Researcher: How does a minibinder grip a surface where hydrophobic patches and exposed backbone lie among charged side chains? That is the problem posed by this PhzF family phenazine biosynthesis protein from Hyphomicrobiales.

The target is: MRRYAYETVDVFTETRFGGNQLAVFTDARGLSDAEMQSLAAEMNYSETTFVLPPADPANTARVRIFTRTHEMPFAGHPNVGTAFVLARHGRDSGGVLRFEEIAGLVTVKVASDAAGEITGATIAAPQPLSTGVALPAEAIAACAGLKPEDVLVSRHKPIRASVGVFFVLAEVAPEALARATPDLTQFRALRDATPGLEGRLSLFLYVRDGQSIRARMFAPISGTWEDPATGSASATLAALLLSIDGCDSATFTLTQGAEMGRPSLLQITARREADGIRATVGGSCVPVFRGEALL

The starting binder, of 76 residues, is: DDFSFDDFDLSPEERERNKEQAMRNFDEFLSGADPEFKAEFMSMMEDYFDSGFDALEDFMNSEDGQEFFEELRRQR

Co-folded model of the target and the binder:
Amino acid sequence: MRRYAYETVDVFTETRFGGNQLAVFTDARGLSDAEMQSLAAEMNYSETTFVLPPADPANTARVRIFTRTHEMPFAGHPNVGTAFVLARHGRDSGGVLRFEEIAGLVTVKVASDAAGEITGATIAAPQPLSTGVALPAEAIAACAGLKPEDVLVSRHKPIRASVGVFFVLAEVAPEALARATPDLTQFRALRDATPGLEGRLSLFLYVRDGQSIRARMFAPISGTWEDPATGSASATLAALLLSIDGCDSATFTLTQGAEMGRPSLLQITARREADGIRATVGGSCVPVFRGEALL
Amino acid sequence: DDFSFDDFDLSPEERERNKEQAMRNFDEFLSGADPEFKAEFMSMMEDYFDSGFDALEDFMNSEDGQEFFEELRRQR
């Protein structure tokens, strides 16, 4: 009987049973592709990661990522949870982990509290801030089932922006965020009327109160009615707000997914660099289960 | 300010090596696929890689990306 240790974590939360679930098999040597897929299906989380020795000994590990039904060639959000687990086993190098994935190398930095305990992890957005077209508040309101006056424009008009992937960022009135719901017909109409959107419309609605942000992300054209935790959009927003505020650096705490019943907490930073405004996104993780799979 | 982008960033030489390794990994990942499908996918991945990983994530979540996973599953 072969035994494979695993740990589960809730990612983007400071308390158990929030955020996103992740299972991590910390030493997957000897598992076949079919066995990895069966284990991911057995876990029944959105993703499960399998940690293997790196090809380059300068890197931390090779990491394979499986959904319930297939392997993904890269990791977005599971890298935070995997780094958290591995760093708690002392596998970081000075708080840095480098994962070999099908789509390339991913660098992750872990965070520690005052007592030295690993609390979470952070990844950097791949590009500096760039901005594109501004969009009419009334069109954004229509896309979100809101009134035009619910979309606030004093800080900025709704605007296309990116730190790697483009989103339309729009500030809304505090009471409007919970009322928002995507309208696919209006999304398609705005996309079709606006060449500067380049055929895609992912809408990130937010409410800012100082350094605290509440957000929701709708991308119904792309098949995502609502996304519970959108790290790239959150990093983009941090960069945009820094640009508007005119500071050298900023840190924000962002919540997302509350309306979906799985609130997530993201830590986002932005900093002015020589080549533009760069951003990071990360969050806390909490361990839930430890166990062994028997094969 | 508790971090440096130096820990995240790759040098131009490291970035080129990373791209080359990723393309080899994709070649292996697609090793059971129809040759024309594989060639077109590899061309798309090179373009997306030059544009950043987030663009690749968008493809994998798109209708075309979903069709890719369904076809790959049928071949296995």

Modeller: Every structure and binding verdict here comes from computation, not experiment. Each step is compared with the current lead, and its swaps carry forward only if it improves on that design.

Researcher: Is S4Q with D7L and R73S an upgrade or a downgrade?

Modeller: A predicted downgrade. Binder D7 had a salt bridge to target K109 and rested against V96, while binder S4 and R73 only grazed the target. Leucine cannot keep that bridge, a plausible cost, but the variant has no reliable pose and no swap is isolated.

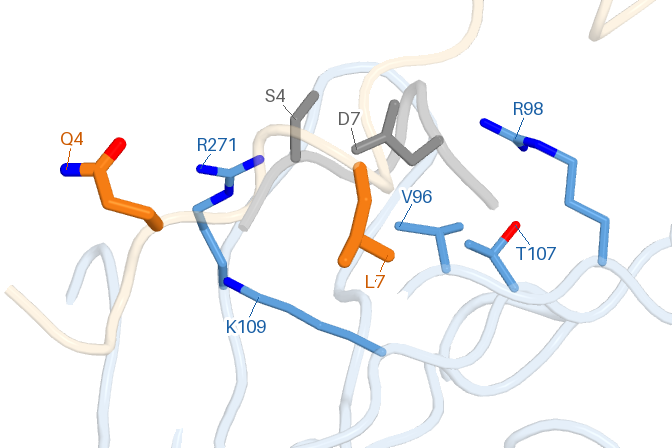
D7L and S4Q near target V96, K109 and R271, with old side chains gray, new ones orange and target residues blue. These views use one predicted model apiece and draw its polar contacts as dashes; the description keeps to bonds found in a majority of the models.

Researcher: Is it true that F5Y would leave binding unaffected?

Modeller: No, predicted binding drops. Binder F5 nestles among target A124, R271, E273 and R278 through T280. The variant cannot be placed confidently, but that niche may poorly accommodate an added hydroxyl.

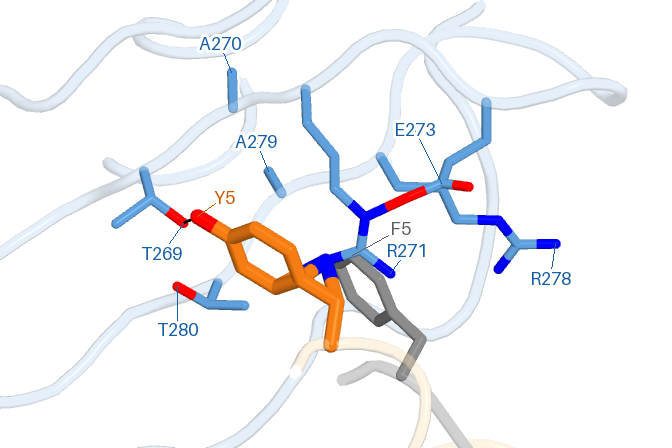
F5Y beside target R271, E273, R278 and T280.

Researcher: Would skipping F3W with F26Y mean missing a better binder?

Modeller: No, modelled binding declines. Binder F3 lay against target R271 and T280, and binder F26 against target P73, I102 and A103. Extra bulk or polarity could hurt, but the pose is uncertain and either swap could be responsible.

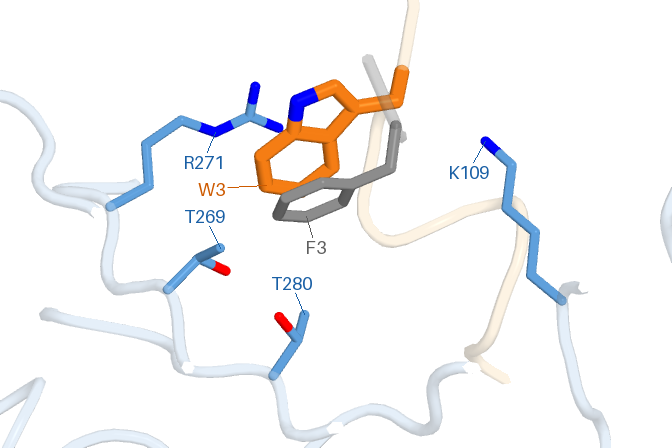
F3W near target R271 and T280.

Researcher: Would D58W make the binder better?

Modeller: Probably, yes, by a large predicted margin, and it becomes the current lead. The aspartate touched only target V165; tryptophan also reaches A125, P126, V163, S232 and A235. A broad ring likely suits this mostly nonpolar pocket better than a charge. The pose also shifts, moving binder F53 from target A103 and G104 to P126 and G164.

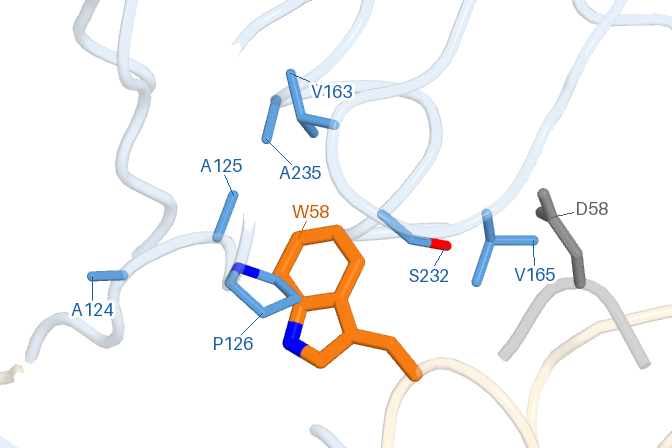
D58W among target P126, V163, V165 and S232, with the old binder laid onto the new pose.

Researcher: Is F8I an upgrade or a downgrade?

Modeller: A steep predicted downgrade. Binder F8 covered target strand residues T107, K109 and T122 through A124. No trustworthy pose emerges, though the smaller, branched isoleucine may fail to span that surface.

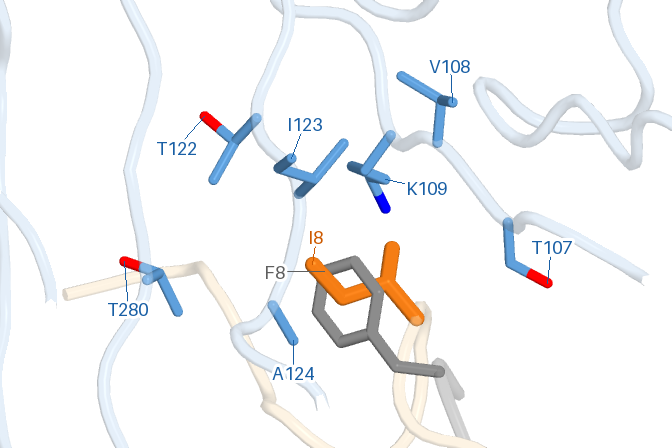
F8I by target T107, K109 and I123.

Researcher: Would F53D leave binding unaffected?

Modeller: No, it is expected to fall. The ring lay against target P126, Q127 and G164; aspartate keeps only Q127, adding a hydrogen bond to it. That apparently fails to repay the lost packing.

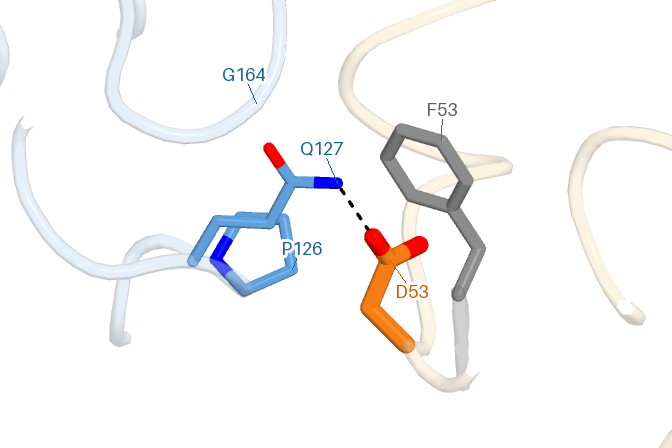
F53D beside target P126, Q127 and G164.

Researcher: If I pass over D9S, do I miss a better binder?

Modeller: No, predicted binding declines sharply. Binder D9 formed a salt bridge with target R278, whereas serine makes no lasting contact, suggesting the charge matters. Binder E57 and N61 also lose contacts with target N79 and F74, respectively.

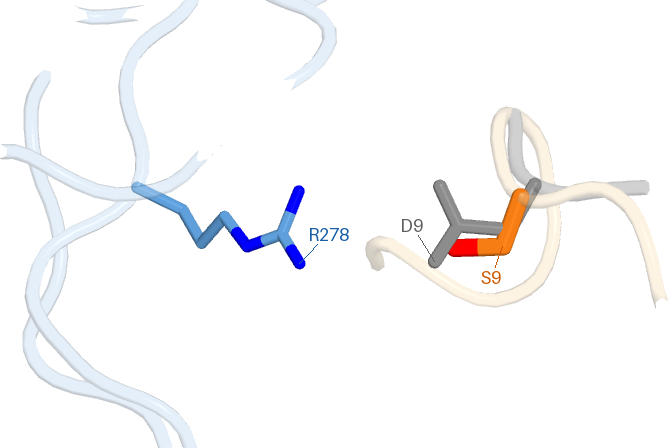
D9S near target R278.

Researcher: Would S51A with L56A make the binder better?

Modeller: Probably, yes; predicted binding improves, and both swaps join the current lead. Binder position 51 loses a faint contact with target Q127. Binder A56 packs against target A103, where leucine made a backbone hydrogen bond, and binder M60 gains target P73. These contacts don't clearly explain the gain or single out either swap.

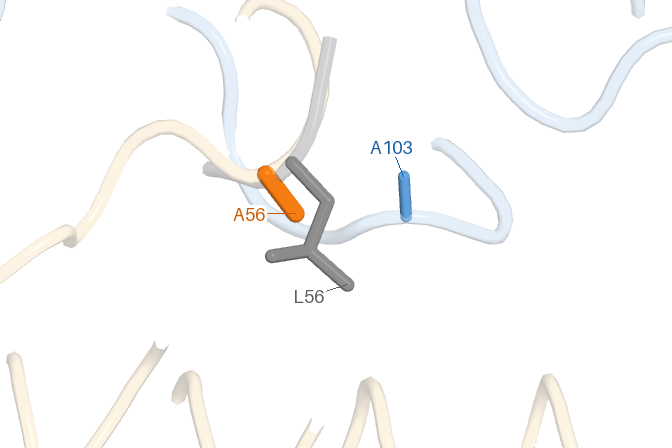
L56A beside target A103.

Researcher: Is F5E with F59L an upgrade or a downgrade?

Modeller: A large predicted downgrade, without a dependable pose. Binder F59 only brushed target V165, while binder F5 filled the niche by target A124 and E273. Glutamate would put like charges together there, though its share of the loss is unknown.

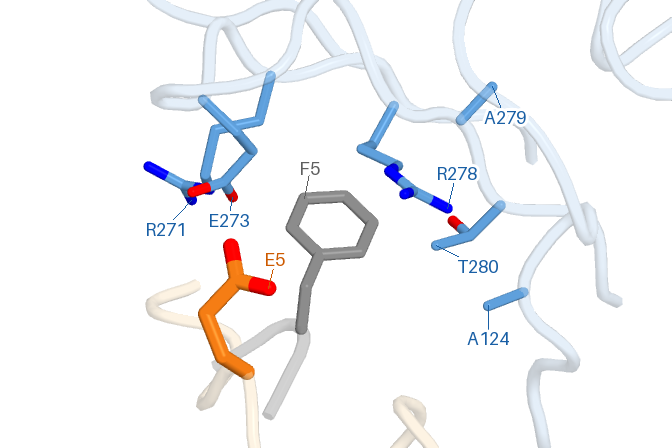
F5E among target A124, E273 and R278.

Researcher: Is it true that F3W, L10Q and W58V together leave binding unaffected?

Modeller: No, computed binding falls steeply. Binder F3 touched target T280, binder L10 skimmed target R98 and L105, and binder W58 filled its pocket. Valine may leave that pocket underfilled, but the swaps come together and the new pose is unresolved.

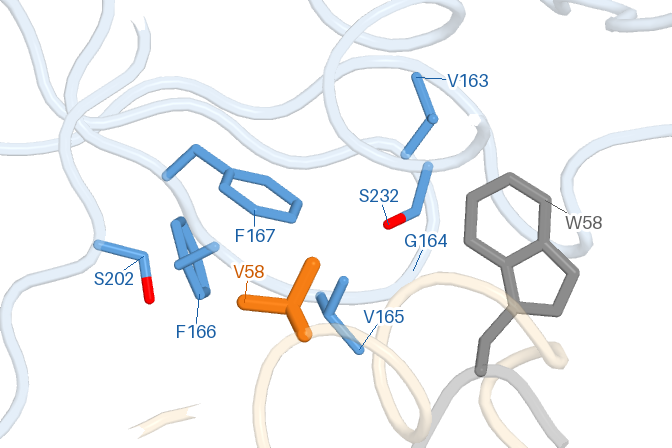
W58V near target V163, V165 and S232, with the variant laid onto the earlier pose.

Researcher: Would leaving out A22R mean missing a better binder?

Modeller: No, it is predicted to bind far worse. Binder A22 sat just off target I102, A103 and G104. Arginine reaches A103, but the pose shifts, and binder F53, E57 and W58 all lose contacts. There may be too little room for a long side chain.

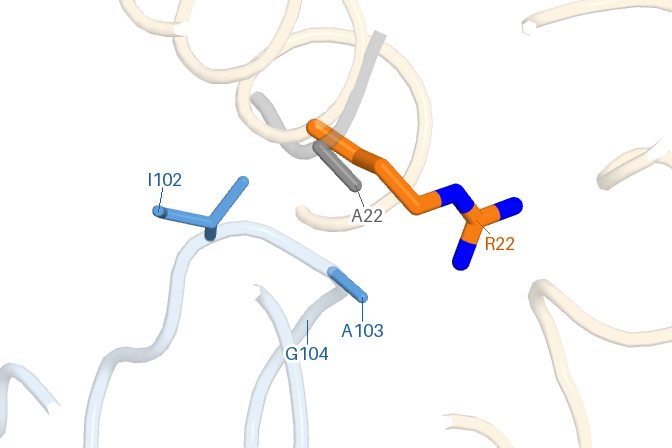
A22R by target I102, A103 and G104.

Researcher: Would A55Q, E57P and D64E make the binder better?

Modeller: Probably, yes; modelled binding rises, making this the current lead. Where alanine had no steady contact, binder Q55 hydrogen-bonds to target T107's backbone and touches P126. Binder position 57 moves from target F74 to A103, and position 64 trades its salt bridge with target R200 for packing. Binder A56 also gains a backbone hydrogen bond with target L105. Proline may stiffen this loop helpfully, but the credit belongs to the set.

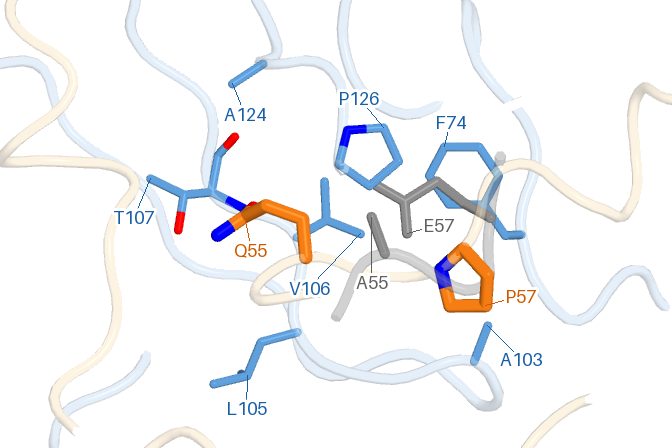
A55Q and E57P near target F74, A103, T107 and P126.

Researcher: Is A22Q with F29M and D54M an upgrade or a downgrade?

Modeller: A severe predicted downgrade. Binder Q22 gains packing and a hydrogen bond at target G104, but binder N25 loses its bonds to the backbone of target E101 and I102. Binder F29 covered target E71, P73 and I102; methionine just grazes I102. Binder position 54 stays peripheral. Crowding at 22, the lost ring, or both could explain it.

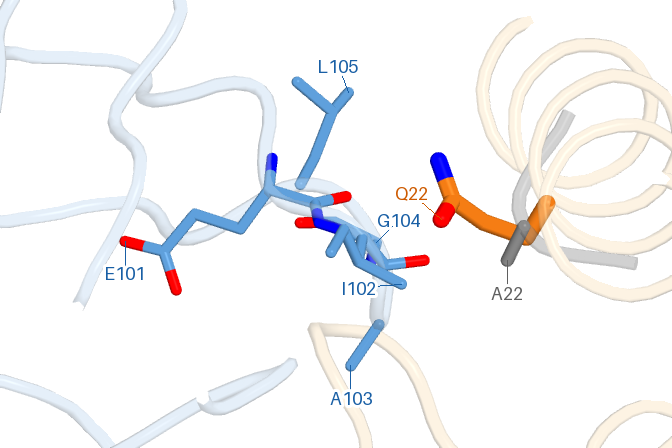
A22Q beside target E101 through L105.

Researcher: Would F3T leave binding unaffected?

Modeller: Yes, essentially, in the prediction, so the current lead keeps F3. Threonine loses the packing against target K109 but retains the backbone hydrogen bond to target R271, suggesting the ring is dispensable.

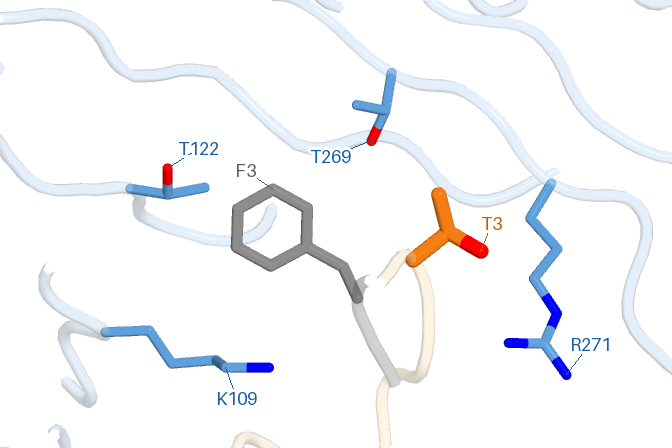
F3T near target K109 and R271.

Researcher: If I skip M60F, do I miss a better binder?

Modeller: Yes, it is predicted to bind better and becomes the current lead. Methionine touched target P73; phenylalanine spans P73 and A103, perhaps covering that nonpolar patch more fully. Binder E64 also gains a salt bridge to target R200, although binder F26 loses target P73.

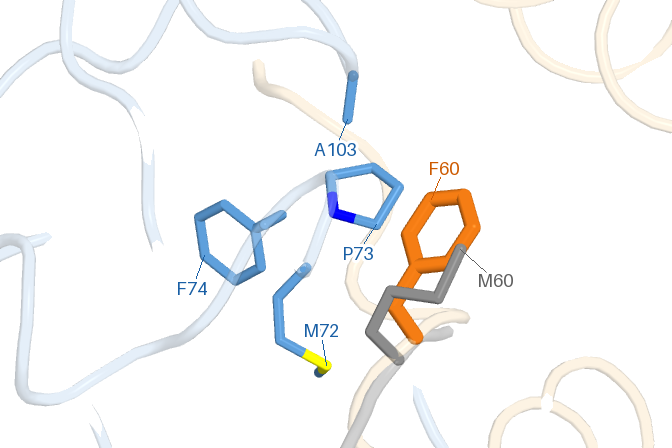
M60F beside target P73 and A103.

Researcher: Which design comes out best overall?

Modeller: The one carrying S51A, A55Q, L56A, E57P, D58W, M60F and D64E. It is predicted to bind far better than the start, with a confidently modelled interface.

Its sequence is: DDFSFDDFDLSPEERERNKEQAMRNFDEFLSGADPEFKAEFMSMMEDYFDAGFDQAPWFFNSEEGQEFFEELRRQR

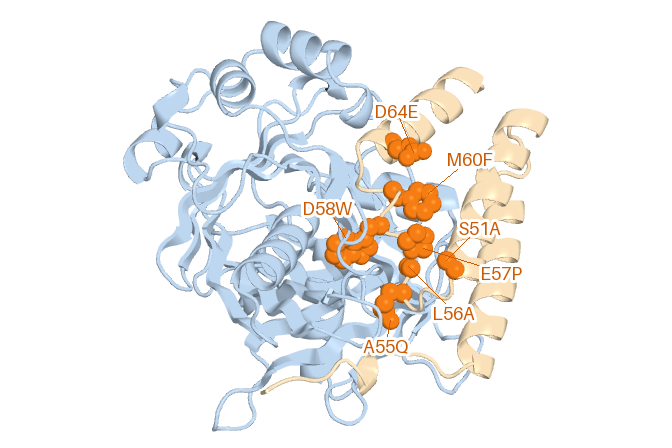
The final complex, with the target pale blue, the binder pale orange and the changed side chains as orange spheres.

Researcher: So what does this target want from a binder?

Modeller: The predictions favor aromatic anchors: binder F5 and F8 on the target's strands, F60 across target P73 and A103, and especially W58 in the pocket by target P126 and S232. They favor an acid at binder position 9 facing target R278, and a small residue at 22. The best design also hydrogen-bonds to target backbone through N25, Q55 and A56, though their separate contributions are untested.

Binder position 3 tolerates threonine. The predictions argue against tyrosine at 5, isoleucine at 8, serine at 9, long side chains at 22, and aspartate in place of the rings at 53 or 58.